Shaping a nanobody to fit a Bacillus PadR family regulator

The target is a PadR family transcriptional regulator from Bacillus, possibly a single domain of it, and the binder is a 117-residue nanobody. Every structure and outcome here comes from a model's prediction, with nothing measured at the bench.

Target sequence: MKKYGIVKNGVILERFSDRDEMKREFIKRREEDKELWGRELKFDELLEDEKLEVMEEKLKELRDFLDFARENYDGRTIQTHTRIYADELQWLIEHAKSNLGYTNS

Starting nanobody: QVQLVESGGGLVQSGDSLRLSCTASGRLSIFDEVGWYRQAPGKRRELVADINSNGDTFYADSVKGRFTISRDNTKDTVYLQMNSLKPEDTAVYYCNAKIYSTSQEYWGKGTQVTVSS

The two are predicted to dock like this:
């Protein structure tokens, strides 16, 4: 899942789920403000429910890989190419602490 | 400074194909987004197609299905394959490249494409 936005000086002015819709609005608005940018939003720019959706997709990929490994693994090393960036991993750790009832310290 | 050099423009007939190339003087991979704009006489410059570092593409409605953008980072070159050309595609085509983190935007000098009926 990817999200997009019209951004000025790091401030998100409008959010989009569809890249083409974002691009059309960006082109229209850029004629009046050349400092606008239309781009994919970084993980830290996502809304909390959007962050959850991204991480649920990655965790599903990892769970499916682990299920395959348990059914087919015969002592060999296997690997996956699911990528989790450092800020994504940090968010996941903090979110997991909250769901388990730990204080955030 | 990074320079963008377009090539492949020319005079063609309606229905013909043409391939534009834009070569960066540095590494193309430093750009978050590269693409093609065009400007016909008396009109504003308009986005034709672009491609980001993930390979996601955008096409203007007027060219969708006829034009294809691609990039080759090993040759530091972005391509625009233009099929089924129409007289309405007549314009100067400009290469554009963007770096989001520094808010830098680069333009080529343009290459003329003329489509006769």
């Amino acid at each position: 899942m990817k999200k997009y936005g019209i951004v000025k000086n790091g401030v998100i002015l409008e959010r989009f789920s569809d890249r083409d819709e974002m691009k059309r609005e960006f082109i229209k608005r850029r004629e009046e403000d050349k400092e606008l940018w239309g781009r994919e939003l970084k993980f830290d720019e996502l809304l909390e429910d959007e962050k959850l959706e991204v991480m649920e997709e990655k965790l599903k990929e990892l769970r499916d890989f682990l299920d395959f490994a348990r059914e087919n693994y015969d002592g060999r090393t296997i690997q996956t190419h699911t990528r989790i960036y450092a800020d994504e991993l940090q968010w996941l750790i903090e979110h997991a602490k909250s769901n388990l009832g730990y204080t955030n310290s | 400074q990074v320079q963008l050099v377009e090539s492949g423009g020319g005079l063609v007939q309606s229905g013909d194909s043409l391939r534009l190339s834009c070569t960066a003087s540095g590494r193309l991979s430093i750009f978050d987004e590269v693409g093609w704009y065009r400007q016909a006489p008396g009109k504003r410059r308009e986005l034709v197609a672009d491609i980001n570092s993930n390979g996601d593409t955008f096409y203007a409605d007027s060219v969708k299905g006829r034009f294809t953008i691609s990039r080759d980072n090993t040759k530091d070159t972005v391509y625009l394959q233009m099929n089924s050309l129409k007289p309405e595609d007549t314009a100067v085509y400009y290469c554009n490249a963007k770096i989001y983190s520094t808010s830098q935007e680069y333009w080529g000098k343009g290459t003329q494409v003329t489509v006769s009926s």

Residues are numbered sequentially along each chain, not by an antibody scheme. The nanobody sits against a helical stretch of the target and the neighbouring strands. E33 in its CDR1 loop and D50 in CDR2 form salt bridges with target R19 and K23. Also in CDR2, D56 pairs with target K2, and F58 lies across the helix. From CDR3, K98, Y100 and S103 gather around target W37, while E105 pairs with target R30. The framework joins in, with R44, L47 and D61 meeting target E31, I27 and R24 respectively.

Each mutant is made from, and compared with, the working design, meaning the best so far. All mutations are in the nanobody.

D56 forms a salt bridge with target K2 and rests against target R19. What does D56→W do?

Result: Computed binding drops sharply, and the model cannot place the mutant with confidence. Tryptophan removes a negative charge from between two positive side chains and adds a large ring; either could be the trouble.

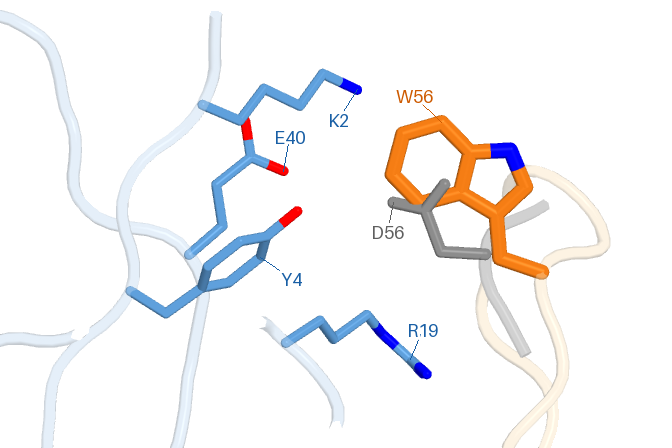
D56→W near target K2, Y4, R19 and E40, with the old side chain gray, the new one orange and target residues blue. Here and below, any dashes link polar atoms that lie close in one sampled model; some don't hold up in repeat predictions, and the text doesn't count them.

E33 pairs with target R19 and K23, and Y100 lies against target W37 and R39. How does E33→D + Y100→F fare?

Result: This mutant is more likely to bind, by the model, and becomes the working design. Both positions keep their partners. A shorter acid has less flexibility to lose on binding, and phenylalanine keeps the ring without a hydroxyl to accommodate, but neither mutation can be credited separately.

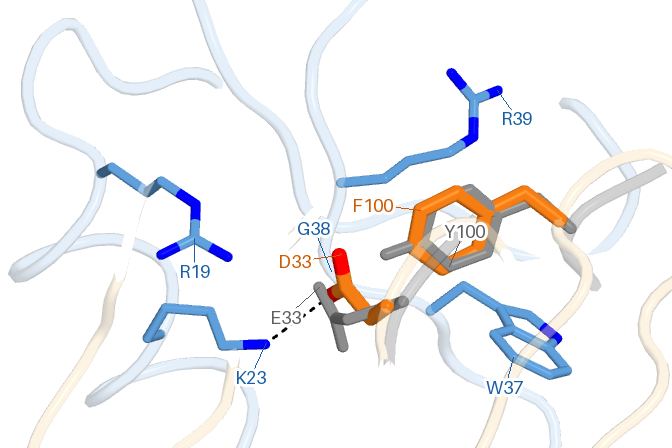
E33→D + Y100→F with target R19, K23, W37, G38 and R39.

E105 makes a salt bridge with target R30. What follows from E105→V?

Result: The mutant is far less likely to bind, by the model, which finds no convincing arrangement for the pair. Valine is short and uncharged, so the lost pairing with the arginine is the probable cause.

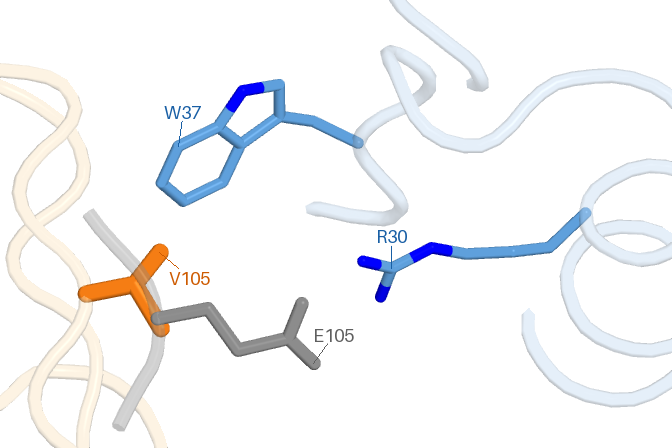
E105→V beside target R30 and W37.

N52, in CDR2, only grazes target R19. What about N52→S?

Result: Computed binding goes up, and S52 is carried forward. The serine also makes little contact, but a backbone hydrogen bond to target R19 shifts from nanobody T57 to D56. Perhaps the smaller side chain lets the loop settle differently against the arginine.

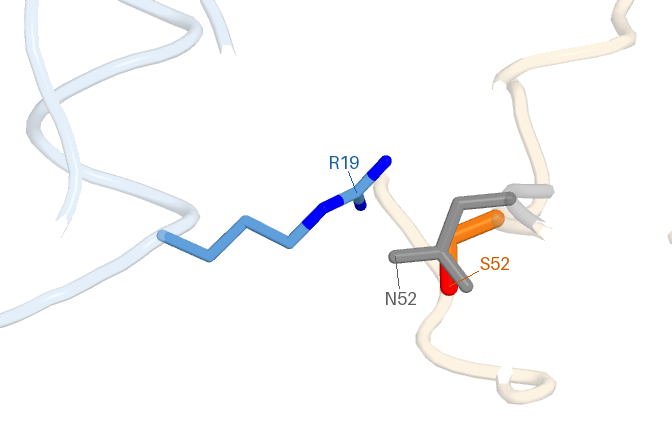
N52→S beside target R19.

S103 rests against the indole ring of target W37. How does S103→F compare?

Result: By the model, this mutant is less likely to bind. Phenylalanine still touches the tryptophan, but over in CDR2, D56 loses its backbone hydrogen bond to target R19. The bulky ring may nudge the whole nanobody out of position.

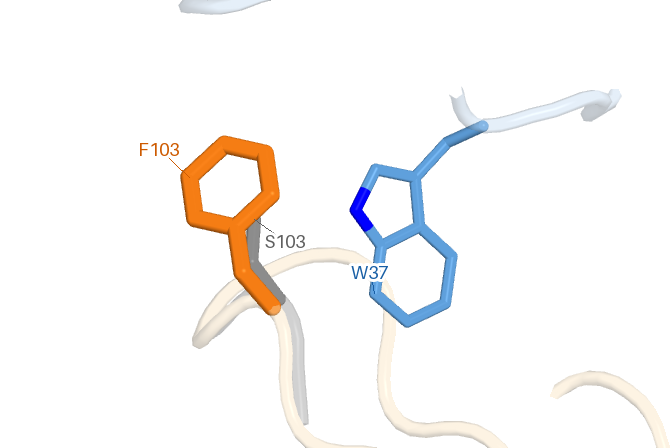
S103→F beside target W37.

Back at E105, the partner of target R30, what happens with E105→D?

Result: Computed binding falls a long way. The aspartate touches target W37 and makes no salt bridge with R30. It has the same charge as glutamate but is one carbon shorter, which suggests that reach matters here as well as charge.

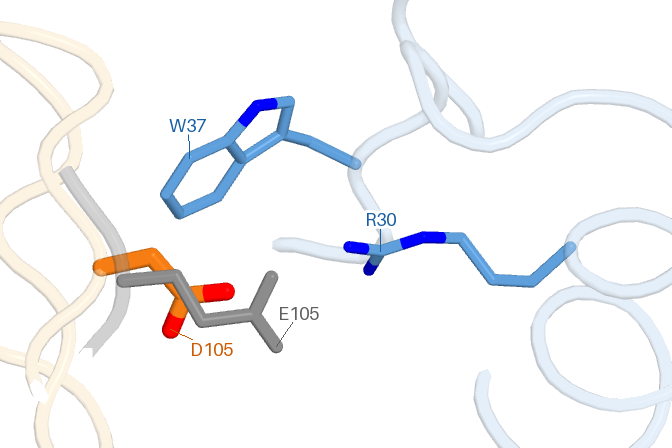
E105→D beside target R30 and W37.

D56 now pairs with target K2 and both touches and hydrogen-bonds to target R19, while T57 just brushes target R19 and D20. What comes of D56→E + T57→W?

Result: Computed binding goes down. E56 keeps the salt bridge and gains a hydrogen bond to target Y4, but loses the backbone bond to R19 and approaches the like charge of target E40. W57 remains marginal, and nanobody R44 no longer nestles against target E31. The longer acid may overreach, though the tryptophan could equally be responsible.

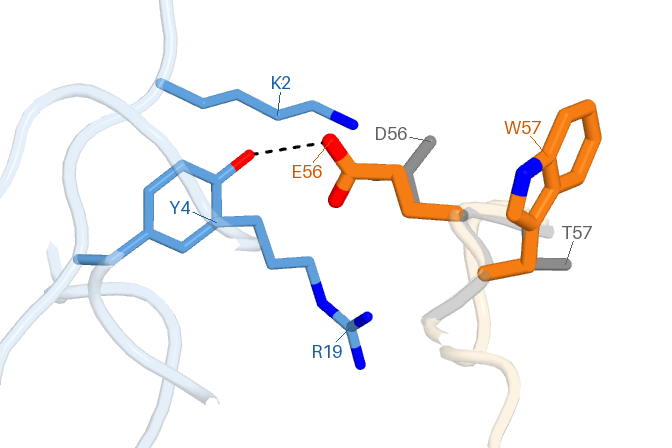
D56→E + T57→W with target K2, Y4 and R19.

I30, in CDR1, has no lasting contact with the target. K98 lies against target F26 and W37, close to the like charge of target R30. Where does I30→R + K98→A lead?

Result: Computed binding is about the same, and the working design stays. The new arginine finds no steady partner, and A98 only skims W37. Nanobody E105 gains contact with that tryptophan, while R44 loses its close fit against target E31. Relief from repulsion may offset the lost packing, although the paired mutations leave that uncertain.

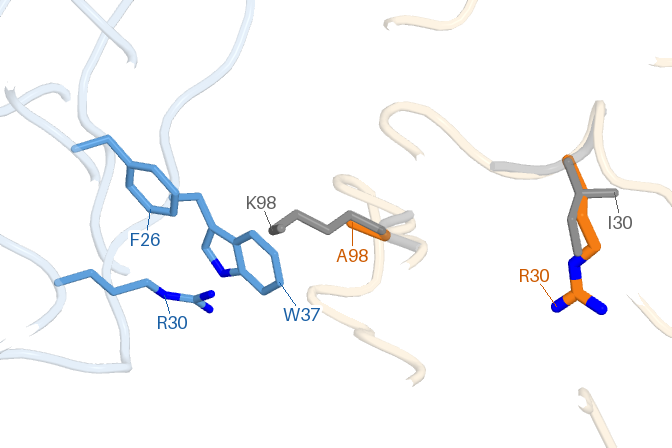
I30→R + K98→A, with target F26, R30 and W37.

F58 lies across target D20, K23, R24 and I27. What is the effect of F58→L?

Result: The model rates the mutant much less likely to bind and offers no reliable placement. Leucine is hydrophobic too, but it probably cannot replace a broad, flat ring spread over the isoleucine and the carbon stems of the charged residues.

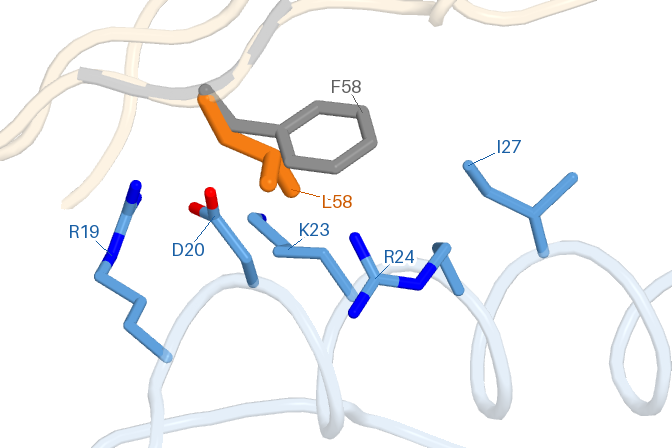
F58→L laid onto the earlier design's pose, with target R19, D20, K23, R24 and I27.

E105 pairs with target R30, and target W37 is nearby. How does E105→Y turn out?

Result: Down goes computed binding, by a wide margin, with no trustworthy structure for the complex. Aromatic rings can stack against arginine or tryptophan, but here a ring seems to be no substitute for the salt bridge.

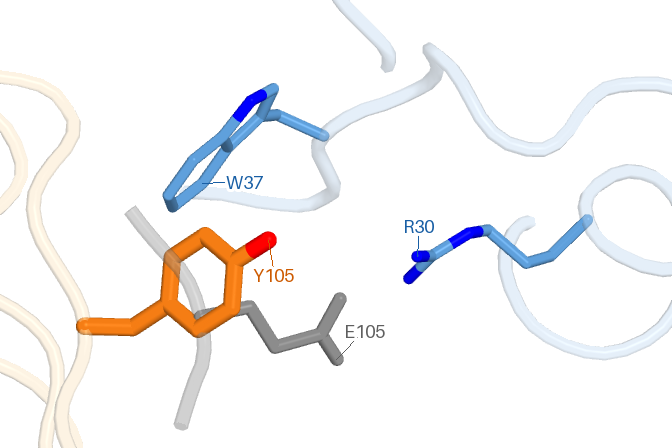
E105→Y beside target R30 and W37.

F100 sits against target W37 and R39. What does the model make of F100→L?

Result: It finds the mutant far less likely to bind and cannot settle on how it would sit. Tyrosine and phenylalanine both serve here, so a flat aromatic face, well suited to tryptophan and arginine neighbours, is probably what leucine lacks.

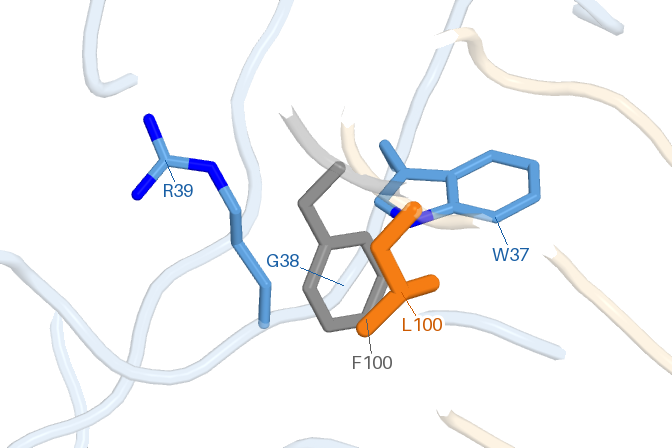
F100→L beside target W37, G38 and R39.

Consider E105 and its salt bridge to target R30 again. What does E105→L bring?

Result: There is a large drop in computed binding. Leucine touches target W37, and nanobody K98 now lies near target K23 instead of R30, trading one like charge for another. As with valine, aspartate and tyrosine, the likely problem is the absence of an acid that can reach R30.

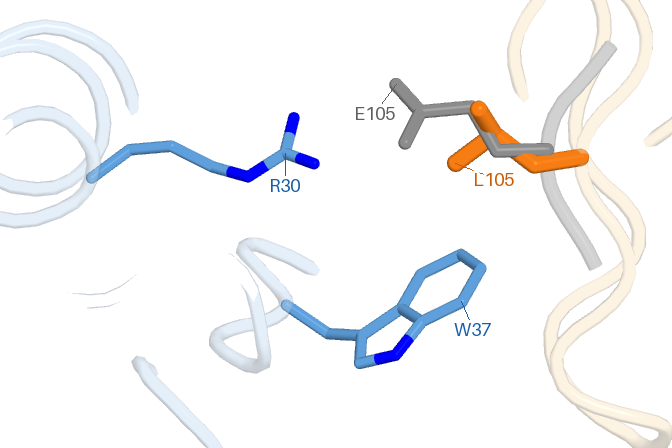
E105→L beside target R30 and W37.

D50 forms salt bridges with target R19 and K23, and S52 lightly touches R19. What happens with D50→S + S52→L?

Result: By the model, the mutant is much less likely to bind, and its position on the target is uncertain. Serine removes a charge while leucine adds bulk next door. Either could disturb the fit around R19, and this mutant cannot separate them.

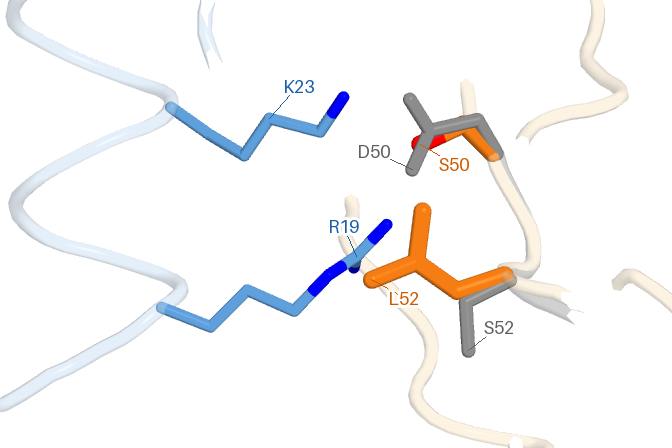
D50→S + S52→L laid onto the earlier design's pose, with target R19 and K23.

S52 is at the fringe of target R19, and F100 rests against target W37 and R39. How does S52→V + F100→N do?

Result: Computed binding falls steeply, leaving no dependable picture of the complex. Losing the ring at 100 is a plausible cause, given the leucine mutant there, but valine at 52 may contribute as well.

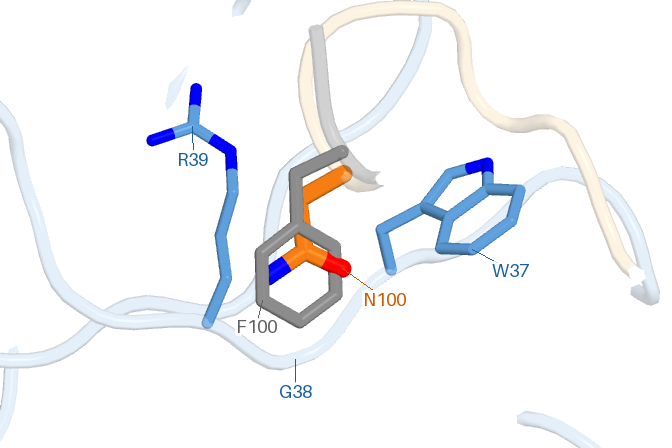
F100→N, from the double mutant laid onto the earlier design's pose, with target W37, G38 and R39.

S103 touches target W37. What changes with S103→E?

Result: Computed binding rises, so this becomes the working design. Glutamate lies against the same tryptophan and forms no salt bridge of its own. The contacts do not explain the gain.

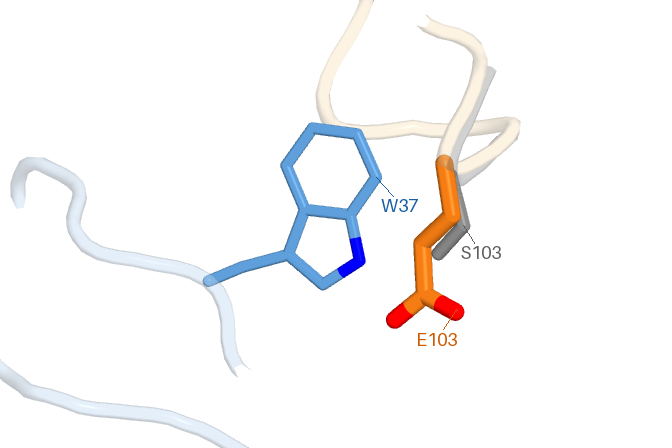
S103→E beside target W37.

D50 pairs with target R19 and K23. What does D50→S do alone?

Result: The mutant is far less likely to bind, by the model, and cannot be positioned with any assurance. This mutation is thus enough for a large loss without leucine at 52. Nanobody D33 apparently cannot satisfy the two positive charges by itself.

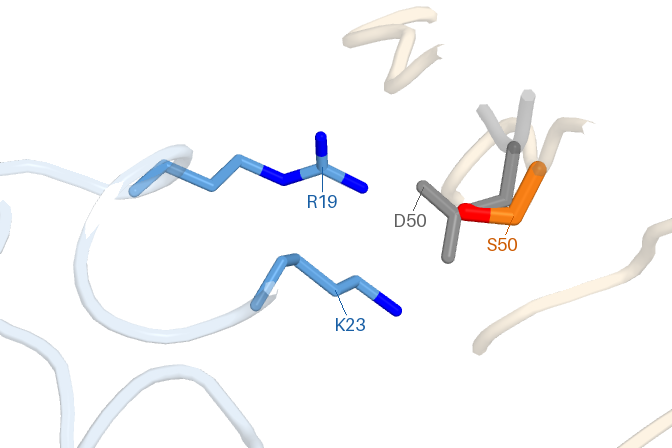
D50→S beside target R19 and K23.

E103 lies against target W37. What about E103→P?

Result: Computed binding holds roughly level, and E103 stays. Proline keeps the contact with W37, which nanobody E105 now touches too. Since an uncharged residue does about as well, the benefit of glutamate probably does not depend on its charge.

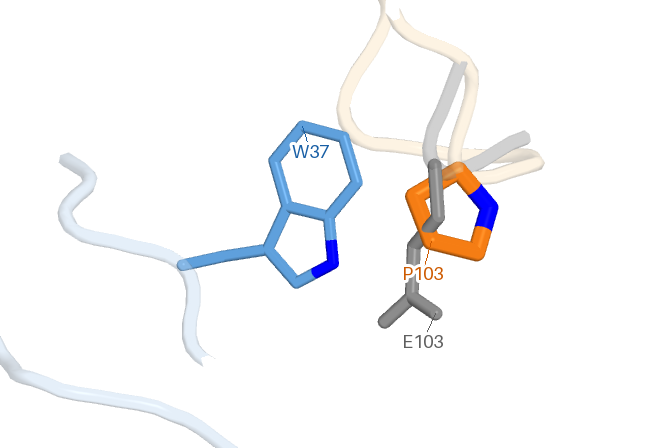
E103→P beside target W37.

I99, in CDR3, makes only a glancing contact with target W37. What follows from I99→V?

Result: The mutant is about as likely to bind, by the model, and the working design is kept. Valine has no steady contact with the target, suggesting that the isoleucine's light touch contributes little.

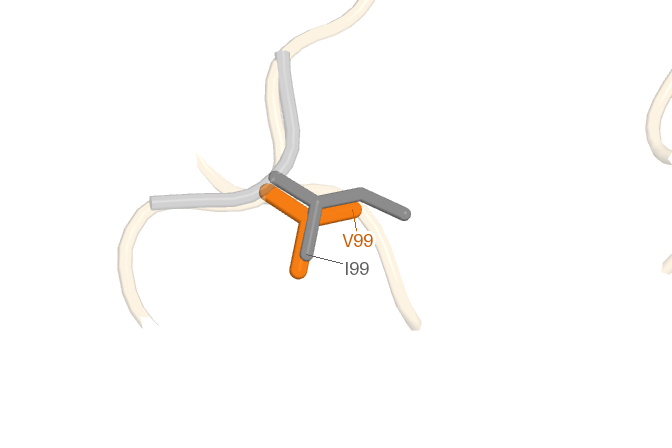
I99→V, with no target residue close enough to be drawn.

The best design overall carries E33→D + N52→S + Y100→F + S103→E. By the model it is far more likely to bind than the starting nanobody, although its predicted interface is only moderately confident.

Final nanobody: QVQLVESGGGLVQSGDSLRLSCTASGRLSIFDDVGWYRQAPGKRRELVADISSNGDTFYADSVKGRFTISRDNTKDTVYLQMNSLKPEDTAVYYCNAKIFSTEQEYWGKGTQVTVSS

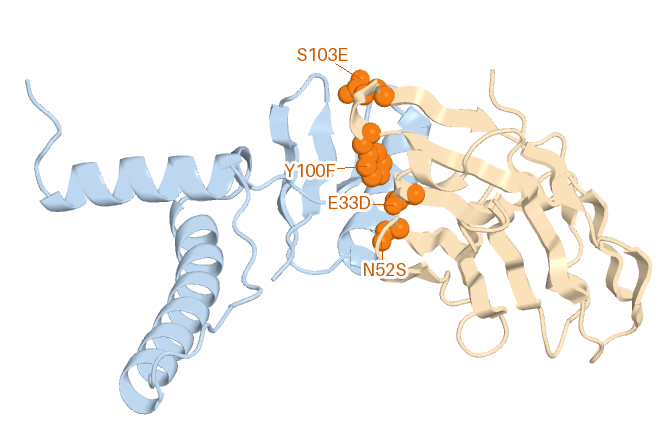
The whole final complex, with the target pale blue, the binder pale orange and side chains that differ from the start as orange spheres.

What does this target want from a binder? The predictions favor acids placed to meet its positive side chains: nanobody D33 and D50 facing target R19 and K23, D56 facing target K2, and E105 facing target R30. Length seems to matter, since aspartate serves at 33 but falls short at 105. They also favor aromatic rings at nanobody 58, across the helix from target D20 to I27, and at 100, against target W37 and R39.

Around these anchors, the model prefers serine to asparagine at nanobody 52, and glutamate or proline at 103, while 30, 98 and 99 tolerate the changes tried. The predictions argue against removing the acid at 50, replacing the glutamate at 105, trading either aromatic ring for leucine, and putting tryptophan at 56 or phenylalanine at 103.